A nanobody against a putative Fis-like DNA-binding protein

The nanobody covers one face of a helix, together with the C-terminal end, of a putative Fis-like DNA-binding protein from Pseudomonadota. Hydrophobic side chains on this surface are bordered by polar and charged ones. Structures and outcomes alike are computed, so every verdict on binding reflects a prediction about the interface and none a measurement.

Target sequence: MNVVPSRPEVSRGSPKSPLREHVAQVVRRYLRDLDGCDVNDLYNMVLHEMEIPLLVEVLNHCEGNQSRAAALLGIHRATLRKKLKEYGLV

Starting nanobody: EVQLQASGGGLVQPGGSLRLSCAASGIISDYIVYSWYRQAPGKQREVVATITPGGFANYQDSVEGRFTISRDMAKNTVYLQMNSLKPEDTAVYFCNALDYAGGIIHYWGQGTQVTVSS

Predicted complex (target, then binder):
Amino acid sequence: MNVVPSRPEVSRGSPKSPLREHVAQVVRRYLRDLDGCDVNDLYNMVLHEMEIPLLVEVLNHCEGNQSRAAALLGIHRATLRKKLKEYGLV
Amino acid sequence: EVQLQASGGGLVQPGGSLRLSCAASGIISDYIVYSWYRQAPGKQREVVATITPGGFANYQDSVEGRFTISRDMAKNTVYLQMNSLKPEDTAVYFCNALDYAGGIIHYWGQGTQVTVSS
């Protein structure tokens, strides 16, 4: 795959992932539109935009098995369950 | 934008069964988690069951084994089959659609009352 191919990209954690570009663009636009208003939720706003689709897609891939999903995500089962409850997914 | 119409509530004796329906219409993406919530008098609204786009369900511990969430993709309708009903299941039940690719937006149906009493 990586032997002088025309596409050296497309792996998880790739520096050229479209996800990183979307996040940067959204955050840049949000910060540009600020005019001195208090911003007290930007971190959670961005985190939820990324985390909720991640959790649903992984759960779907794992056929609803939370233990398999936690293992795939690299987090403890209790951590996953807490996040799922926070988002109304369980 | 998703619009939800819930129905099927009613009065039932303990041990009885009810089936709630939630018809979804409007712009329905492939990135929707459907849920049933309930809110008992004086209590916070709580999630009862969820179903992923792939059809995989999760349940609140107190209803697991008694309630089943399902959907008919052709009709864009989500169901909650409630068996072995108990007085503590008495609540207003709401269906919810979470579009997790369209801005993390929850769409709510109107509630339908379920009353379990002798």

Numbering is sequential along each chain, with no antibody scheme, and residues are the binder's unless assigned to the target. At the start, CDR2 hydrogen-bonds to target Asn60 and Gln66, while CDR3 lies along the helix from target Glu49 to Glu57. Each round modifies the running best, initially the starting nanobody.

Round 1 tries P53I in CDR2, which is predicted to be damaging. Pro53 only grazes target Val56 and Asn60, and with isoleucine the complex has no reliable modelled arrangement. A branched hydrophobic side chain may fit poorly here, but there are no contacts to confirm that.

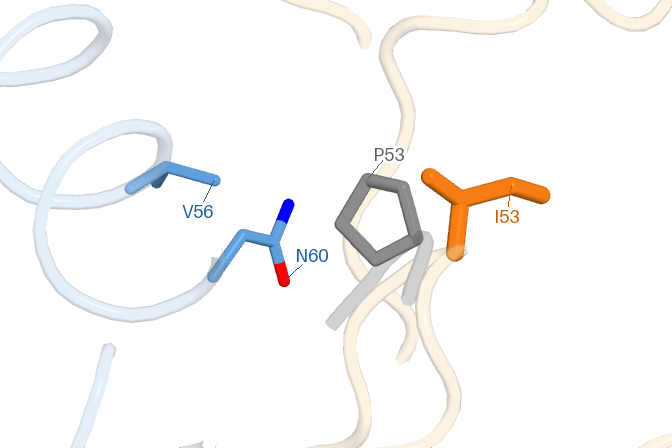
P53I beside target Val56 and Asn60, with the old side chain gray, the new one orange and target residues blue. Each close-up shows one of several predicted models, with close polar atoms joined by dashes; a bond that most other predictions lack is treated as absent in the text.

Round 2 pairs T50K with G54I in CDR2, and the prediction is that they are damaging. Thr50 had rested on target Leu89 and hydrogen-bonded to its backbone, while the Gly54 backbone bonded to target Asn60. The variant cannot be placed with confidence. Either larger side chain could crowd the interface.

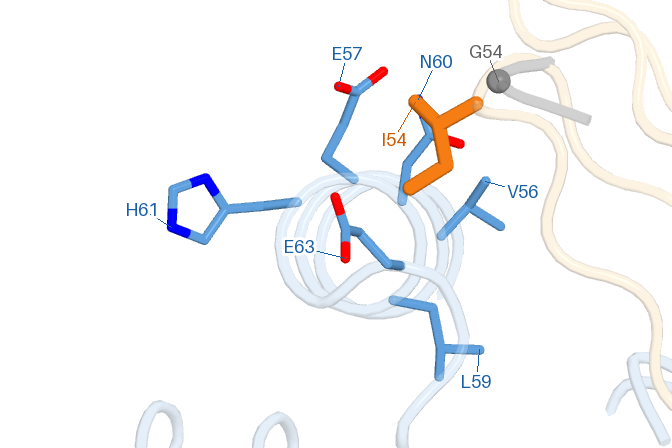
G54I, laid onto the earlier design's pose, near target Val56, Asn60 and Glu63.

In round 3, H106R in CDR3 is predicted to be advantageous. His106 has no lasting contact, whereas arginine hydrogen-bonds to the backbone of target Tyr87. Its length and hydrogen-bond donors probably let it reach a carbonyl that histidine cannot. Pro53 also settles against target Val56. The swap joins the running best.

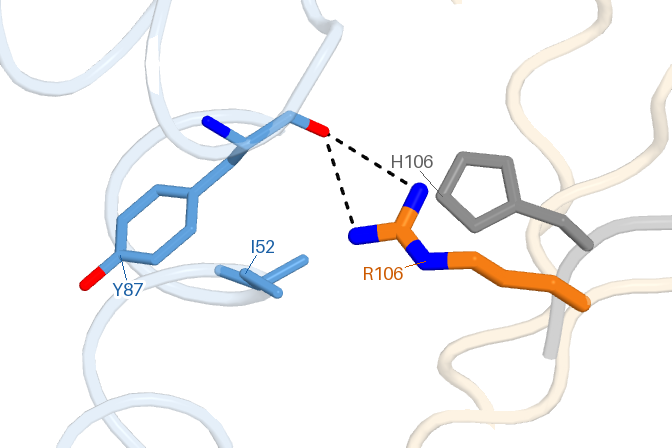
H106R with target Ile52 and Tyr87.

Round 4 combines T50A and F56Y in CDR2, a pair predicted to be advantageous. Ala50 gives up threonine's hydrogen bond but still rests on target Leu89, so that bond appears dispensable. Tyr56 keeps the ring's contacts with target Asn60 and Glu63 and adds target Gly64. Neither swap can be credited alone, and both are carried forward.

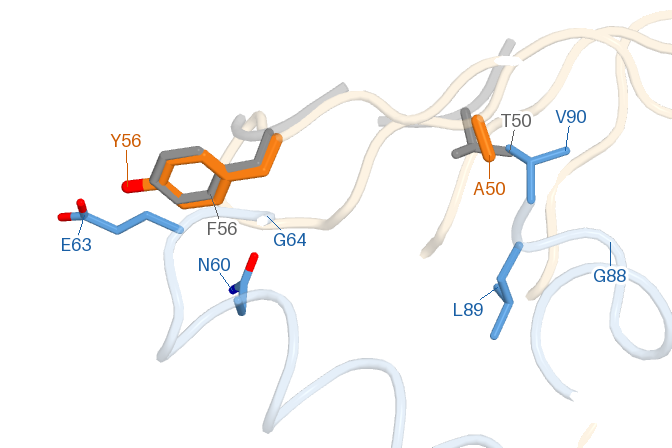
F56Y and T50A with target Asn60, Glu63, Gly64 and Leu89.

N58Y, the CDR2 swap of round 5, is predicted to be severely damaging. Asn58 hydrogen-bonds to target Gln66 and lies against target Val90. Tyrosine touches both, reaches target Leu59 and bonds to the backbone of target Gly64, but loses the Gln66 bond. Elsewhere, Ile104 gains a backbone bond to target Glu49, and Leu98 leaves target Ile52. The added contacts seem a poor trade for the lost ones.

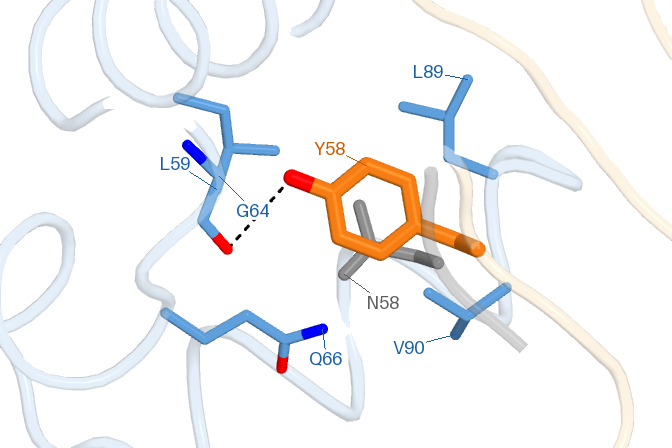
N58Y among target Leu59, Gly64, Gln66 and Val90.

Round 6 tests N58Q, which is predicted to be tolerated, with no real change. Glutamine retains the bond to target Gln66 and the contact with target Val90, probably because it offers the same amide. It also reaches target Leu59 and the backbone of target Gly64, without evident benefit. Asn58 stays.

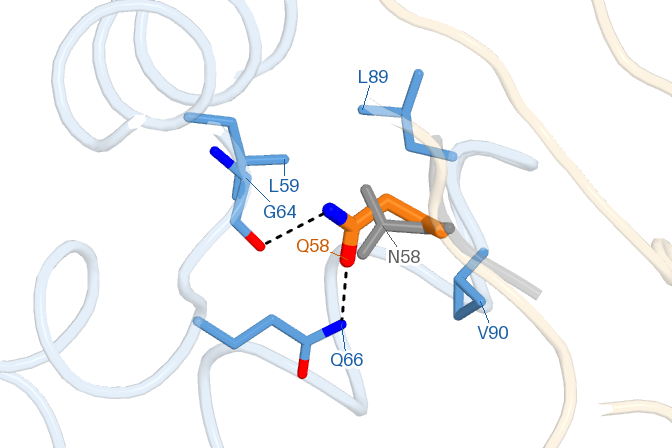
N58Q among target Leu59, Gly64, Gln66 and Val90.

For Y59V in round 7, the predicted effect is neutral. Both tyrosine and valine at this CDR2 position only brush target Arg81 and Val90, which suggests that the ring contributes little. The running best is unchanged.

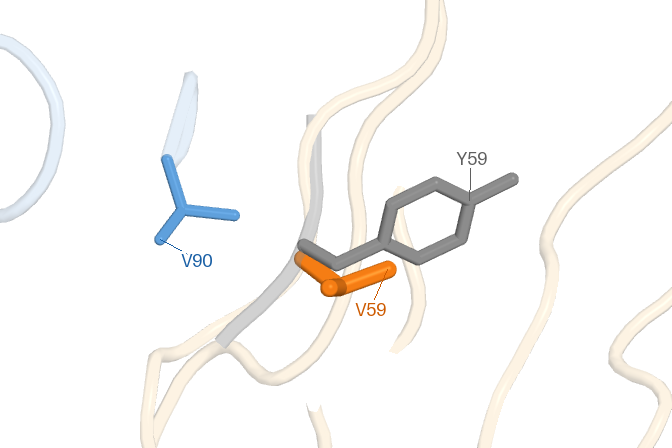
Y59V near target Val90.

Round 8 makes Y56V and R106N together, and they are predicted to be damaging. Valine keeps only target Glu63 of the ring's partners, and the short Asn106 loses the bond to target Tyr87. Thr52 replaces Pro53 against target Val56. Lost reach at either swapped position could explain the result.

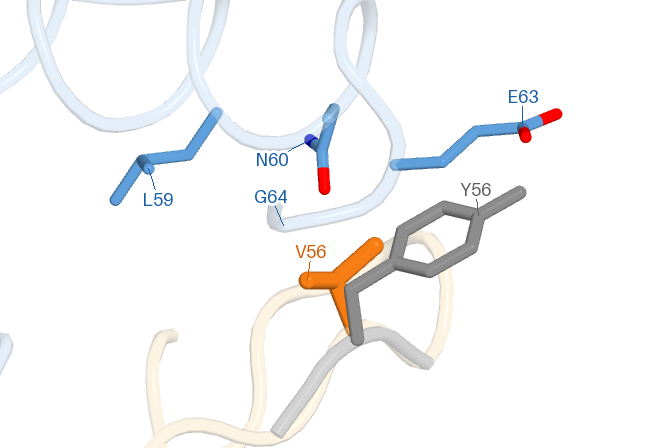
Y56V with target Asn60, Glu63 and Gly64.

Round 9 brings P53N, predicted to be advantageous. Asparagine trades proline's contact with target Val56 for a hydrogen bond to target Asn60, already a partner of Thr52 and Gly54. Set beside the isoleucine result, this suggests that the position suits a small polar side chain able to join that network. Asn53 enters the running best.

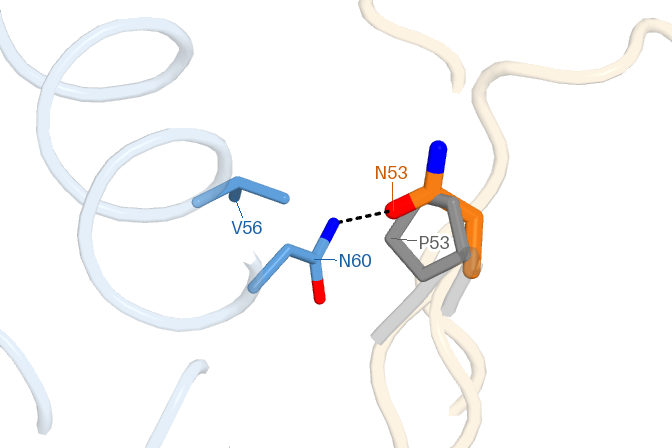
P53N beside target Val56 and Asn60.

The CDR3 swaps L98F and R106W make up round 10 and are predicted to be damaging. Phe98 sits on target Ile52 as leucine did, while Trp106 lies against target Tyr87 without arginine's backbone bond. The missing bond or the added bulk could be responsible, and the pair does not separate them.

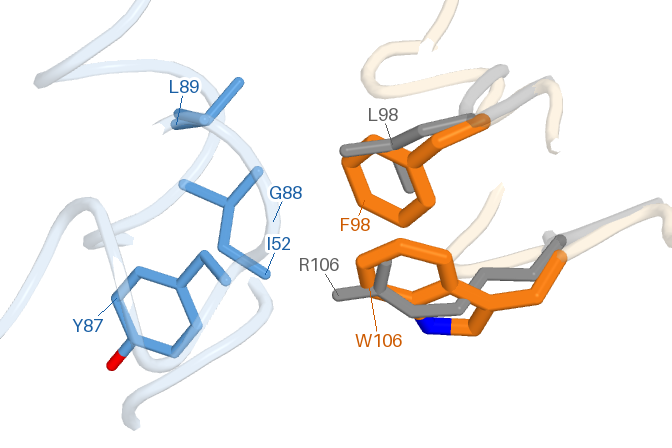
L98F and R106W with target Ile52 and Tyr87.

In round 11, Y56F with N58R is predicted to be tolerated. Phenylalanine keeps all of tyrosine's partners, hinting that the ring matters more than the hydroxyl. Arg58 preserves the bond to target Gln66 and adds bonds to the backbone of target Gly64, Leu89 and Val90, while Tyr59 loses a backbone bond to target Arg81. With no net gain, neither swap is kept.

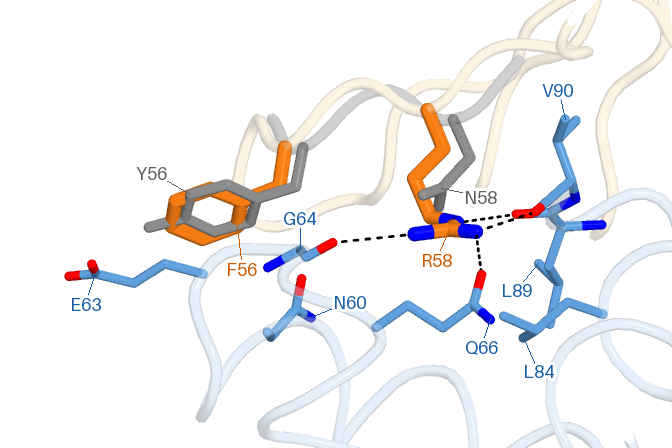
N58R and Y56F with target Asn60, Glu63, Gly64, Gln66 and Val90.

Round 12 couples T52N and Y56H in CDR2, and the prediction is strongly damaging. Asn52 bonds to target Asn60 just as threonine did. His56 stays against target Glu63 and Gly64 and bonds to the Glu63 backbone, but no longer covers Asn60. That loss may matter, though the contacts do not account for so large a drop.

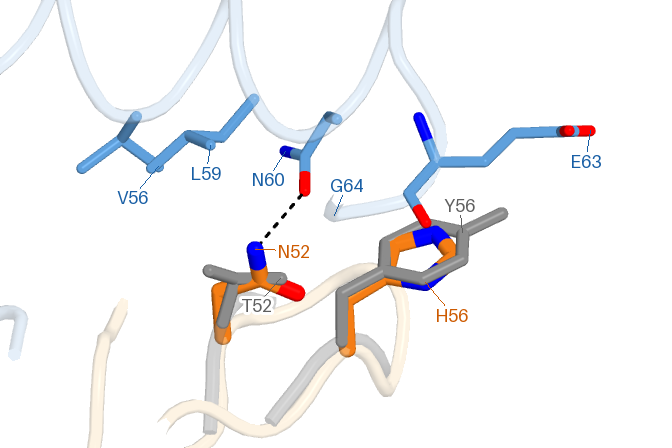
Y56H and T52N with target Asn60, Glu63 and Gly64.

N58Q returns in round 13, now alongside Asn53, and is again predicted to be tolerated. The bond to target Gln66 and the contact with target Val90 persist, and the added bond to the backbone of target Gly64 brings no advantage. Asn58 remains.

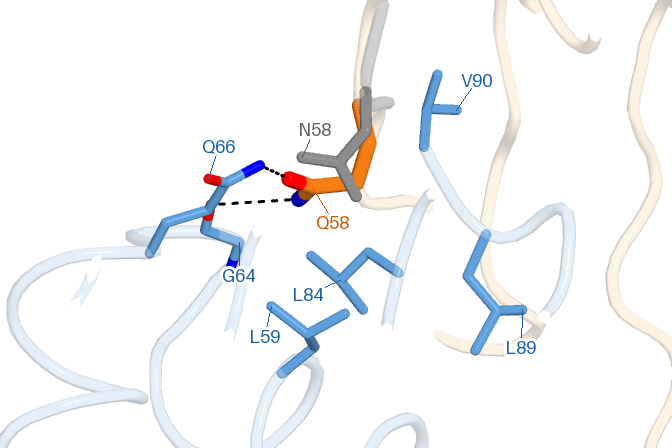
N58Q with target Gly64, Gln66 and Val90.

Round 14 tries N58I, which is predicted to be damaging. Isoleucine still meets target Val90, but its side chain cannot hydrogen-bond. That fits the other swaps here: asparagine, glutamine and arginine bond to target Gln66, while tyrosine and isoleucine do not and fare worse.

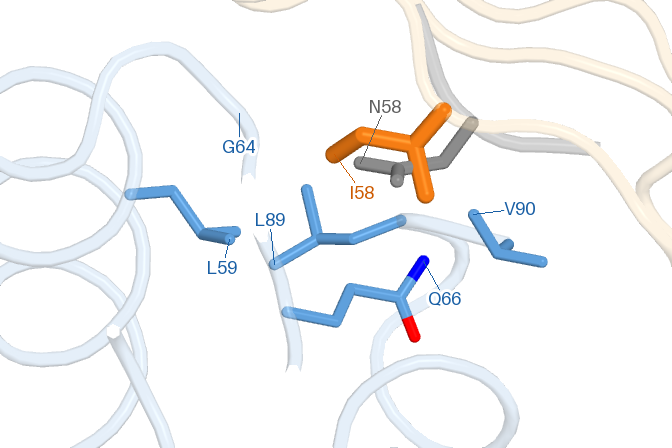
N58I with target Gln66 and Val90.

L98W, in round 15, is predicted to be very damaging. Tryptophan keeps leucine's contact with target Ile52 and spreads onto target Tyr87 and Leu89. The contacts show no obvious fault, but the large ring may be too bulky for this spot, which would also fit the earlier pair containing Phe98.

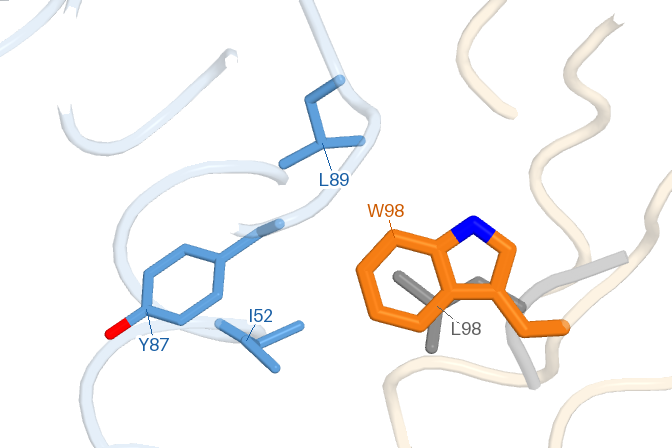
L98W against target Ile52, Tyr87 and Leu89.

Round 16 places G103E in CDR3, where it is predicted to be tolerated. Glycine only skims target Glu49, whereas glutamate forms a salt bridge with target Arg29. A bridge at the rim may gain little over contact with water. The swap is not kept.

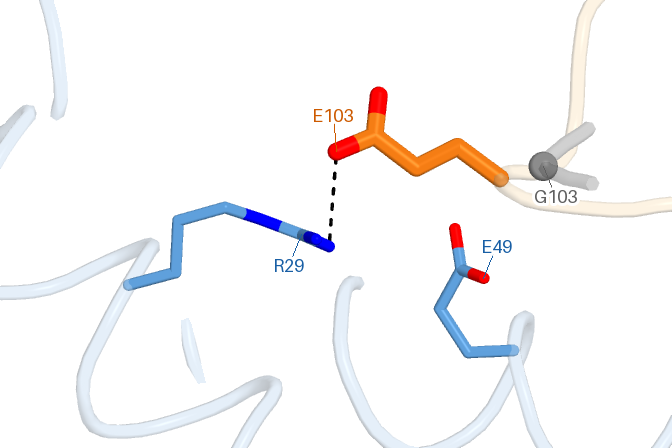
G103E with target Arg29 and Glu49.

In round 17, G54A comes out neutral in the prediction. Alanine rests against target Asn60 in place of glycine's backbone hydrogen bond, apparently an even exchange. There seems to be room for a methyl group, but Gly54 stays.

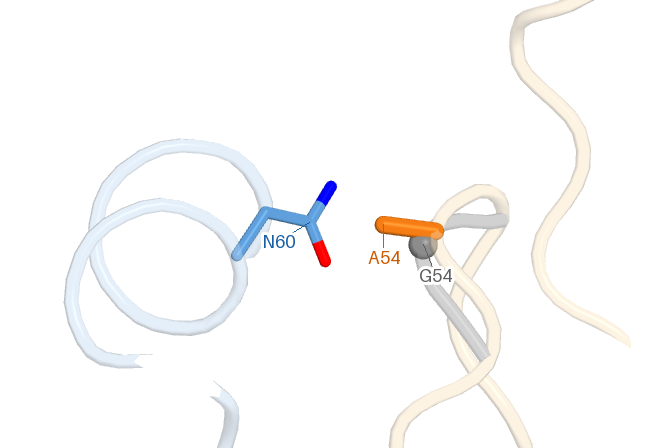
G54A beside target Asn60.

Round 18 makes S35I in CDR1, and it is predicted to be damaging. Serine and isoleucine both have only marginal contact with target Gly88, so the contacts leave the result unexplained.

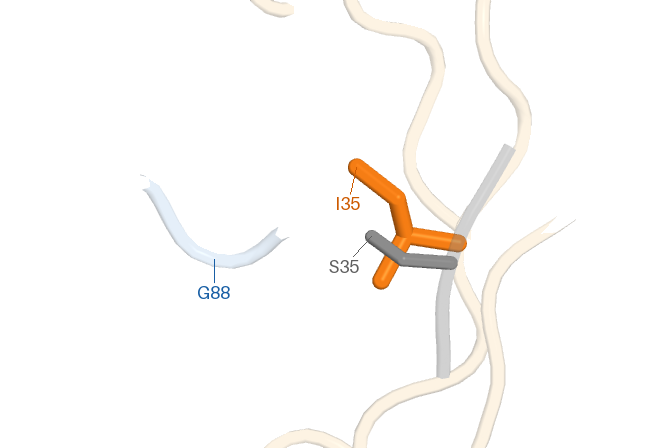
S35I near target Gly88.

G103R, in round 19, is predicted to be tolerated. Where glycine merely skirted target Glu49, arginine brings a positive charge close to target Arg29 at no apparent cost. Since opposite charges give the same outcome, this position probably matters little. Gly103 is retained.

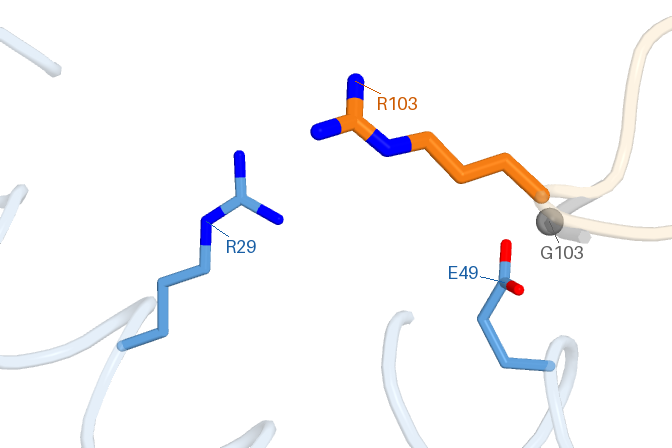
G103R with target Arg29 and Glu49.

The overall best is the design reached in round 9, carrying T50A, P53N, F56Y and H106R. It is predicted to bind far better than the start, with moderate confidence in the modelled interface.

Final nanobody: EVQLQASGGGLVQPGGSLRLSCAASGIISDYIVYSWYRQAPGKQREVVAAITNGGYANYQDSVEGRFTISRDMAKNTVYLQMNSLKPEDTAVYFCNALDYAGGIIRYWGQGTQVTVSS

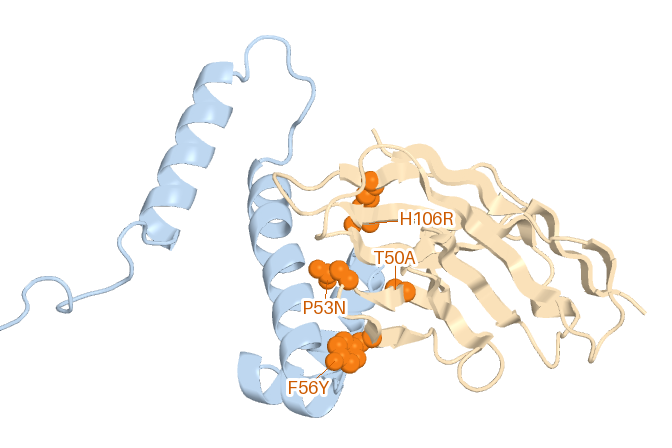
The whole final complex, with the target pale blue, the binder pale orange and side chains that differ from the start as orange spheres.

The predictions favor a binder that surrounds target Asn60 with hydrogen bonds from Thr52, Asn53 and the Gly54 backbone, and covers it with a tyrosine or phenylalanine ring at position 56. They favor a polar side chain at 58 that bonds to target Gln66, with asparagine sufficient, and arginine at 106 to reach the backbone of target Tyr87. Modest side chains suit the hydrophobic patch: Ala50 on target Leu89 and Leu98 on target Ile52. Val33, Val47, Tyr100, Ile104 and the salt bridge from Asp61 to target Arg81 also carry the modelled interface, though none was varied.

The swaps to avoid are isoleucine at 35, 53 or 58, tyrosine at 58 and tryptophan at 98. Lys50, Asn52, Ile54, Val56, His56, Phe98, Asn106 and Trp106 are suspect, but appear only in pairs. The swaps tried at 59 and 103 make little predicted difference. Across this surface, the predictions favor well-placed hydrogen bonds and a close fit over larger side chains that simply touch more of the target.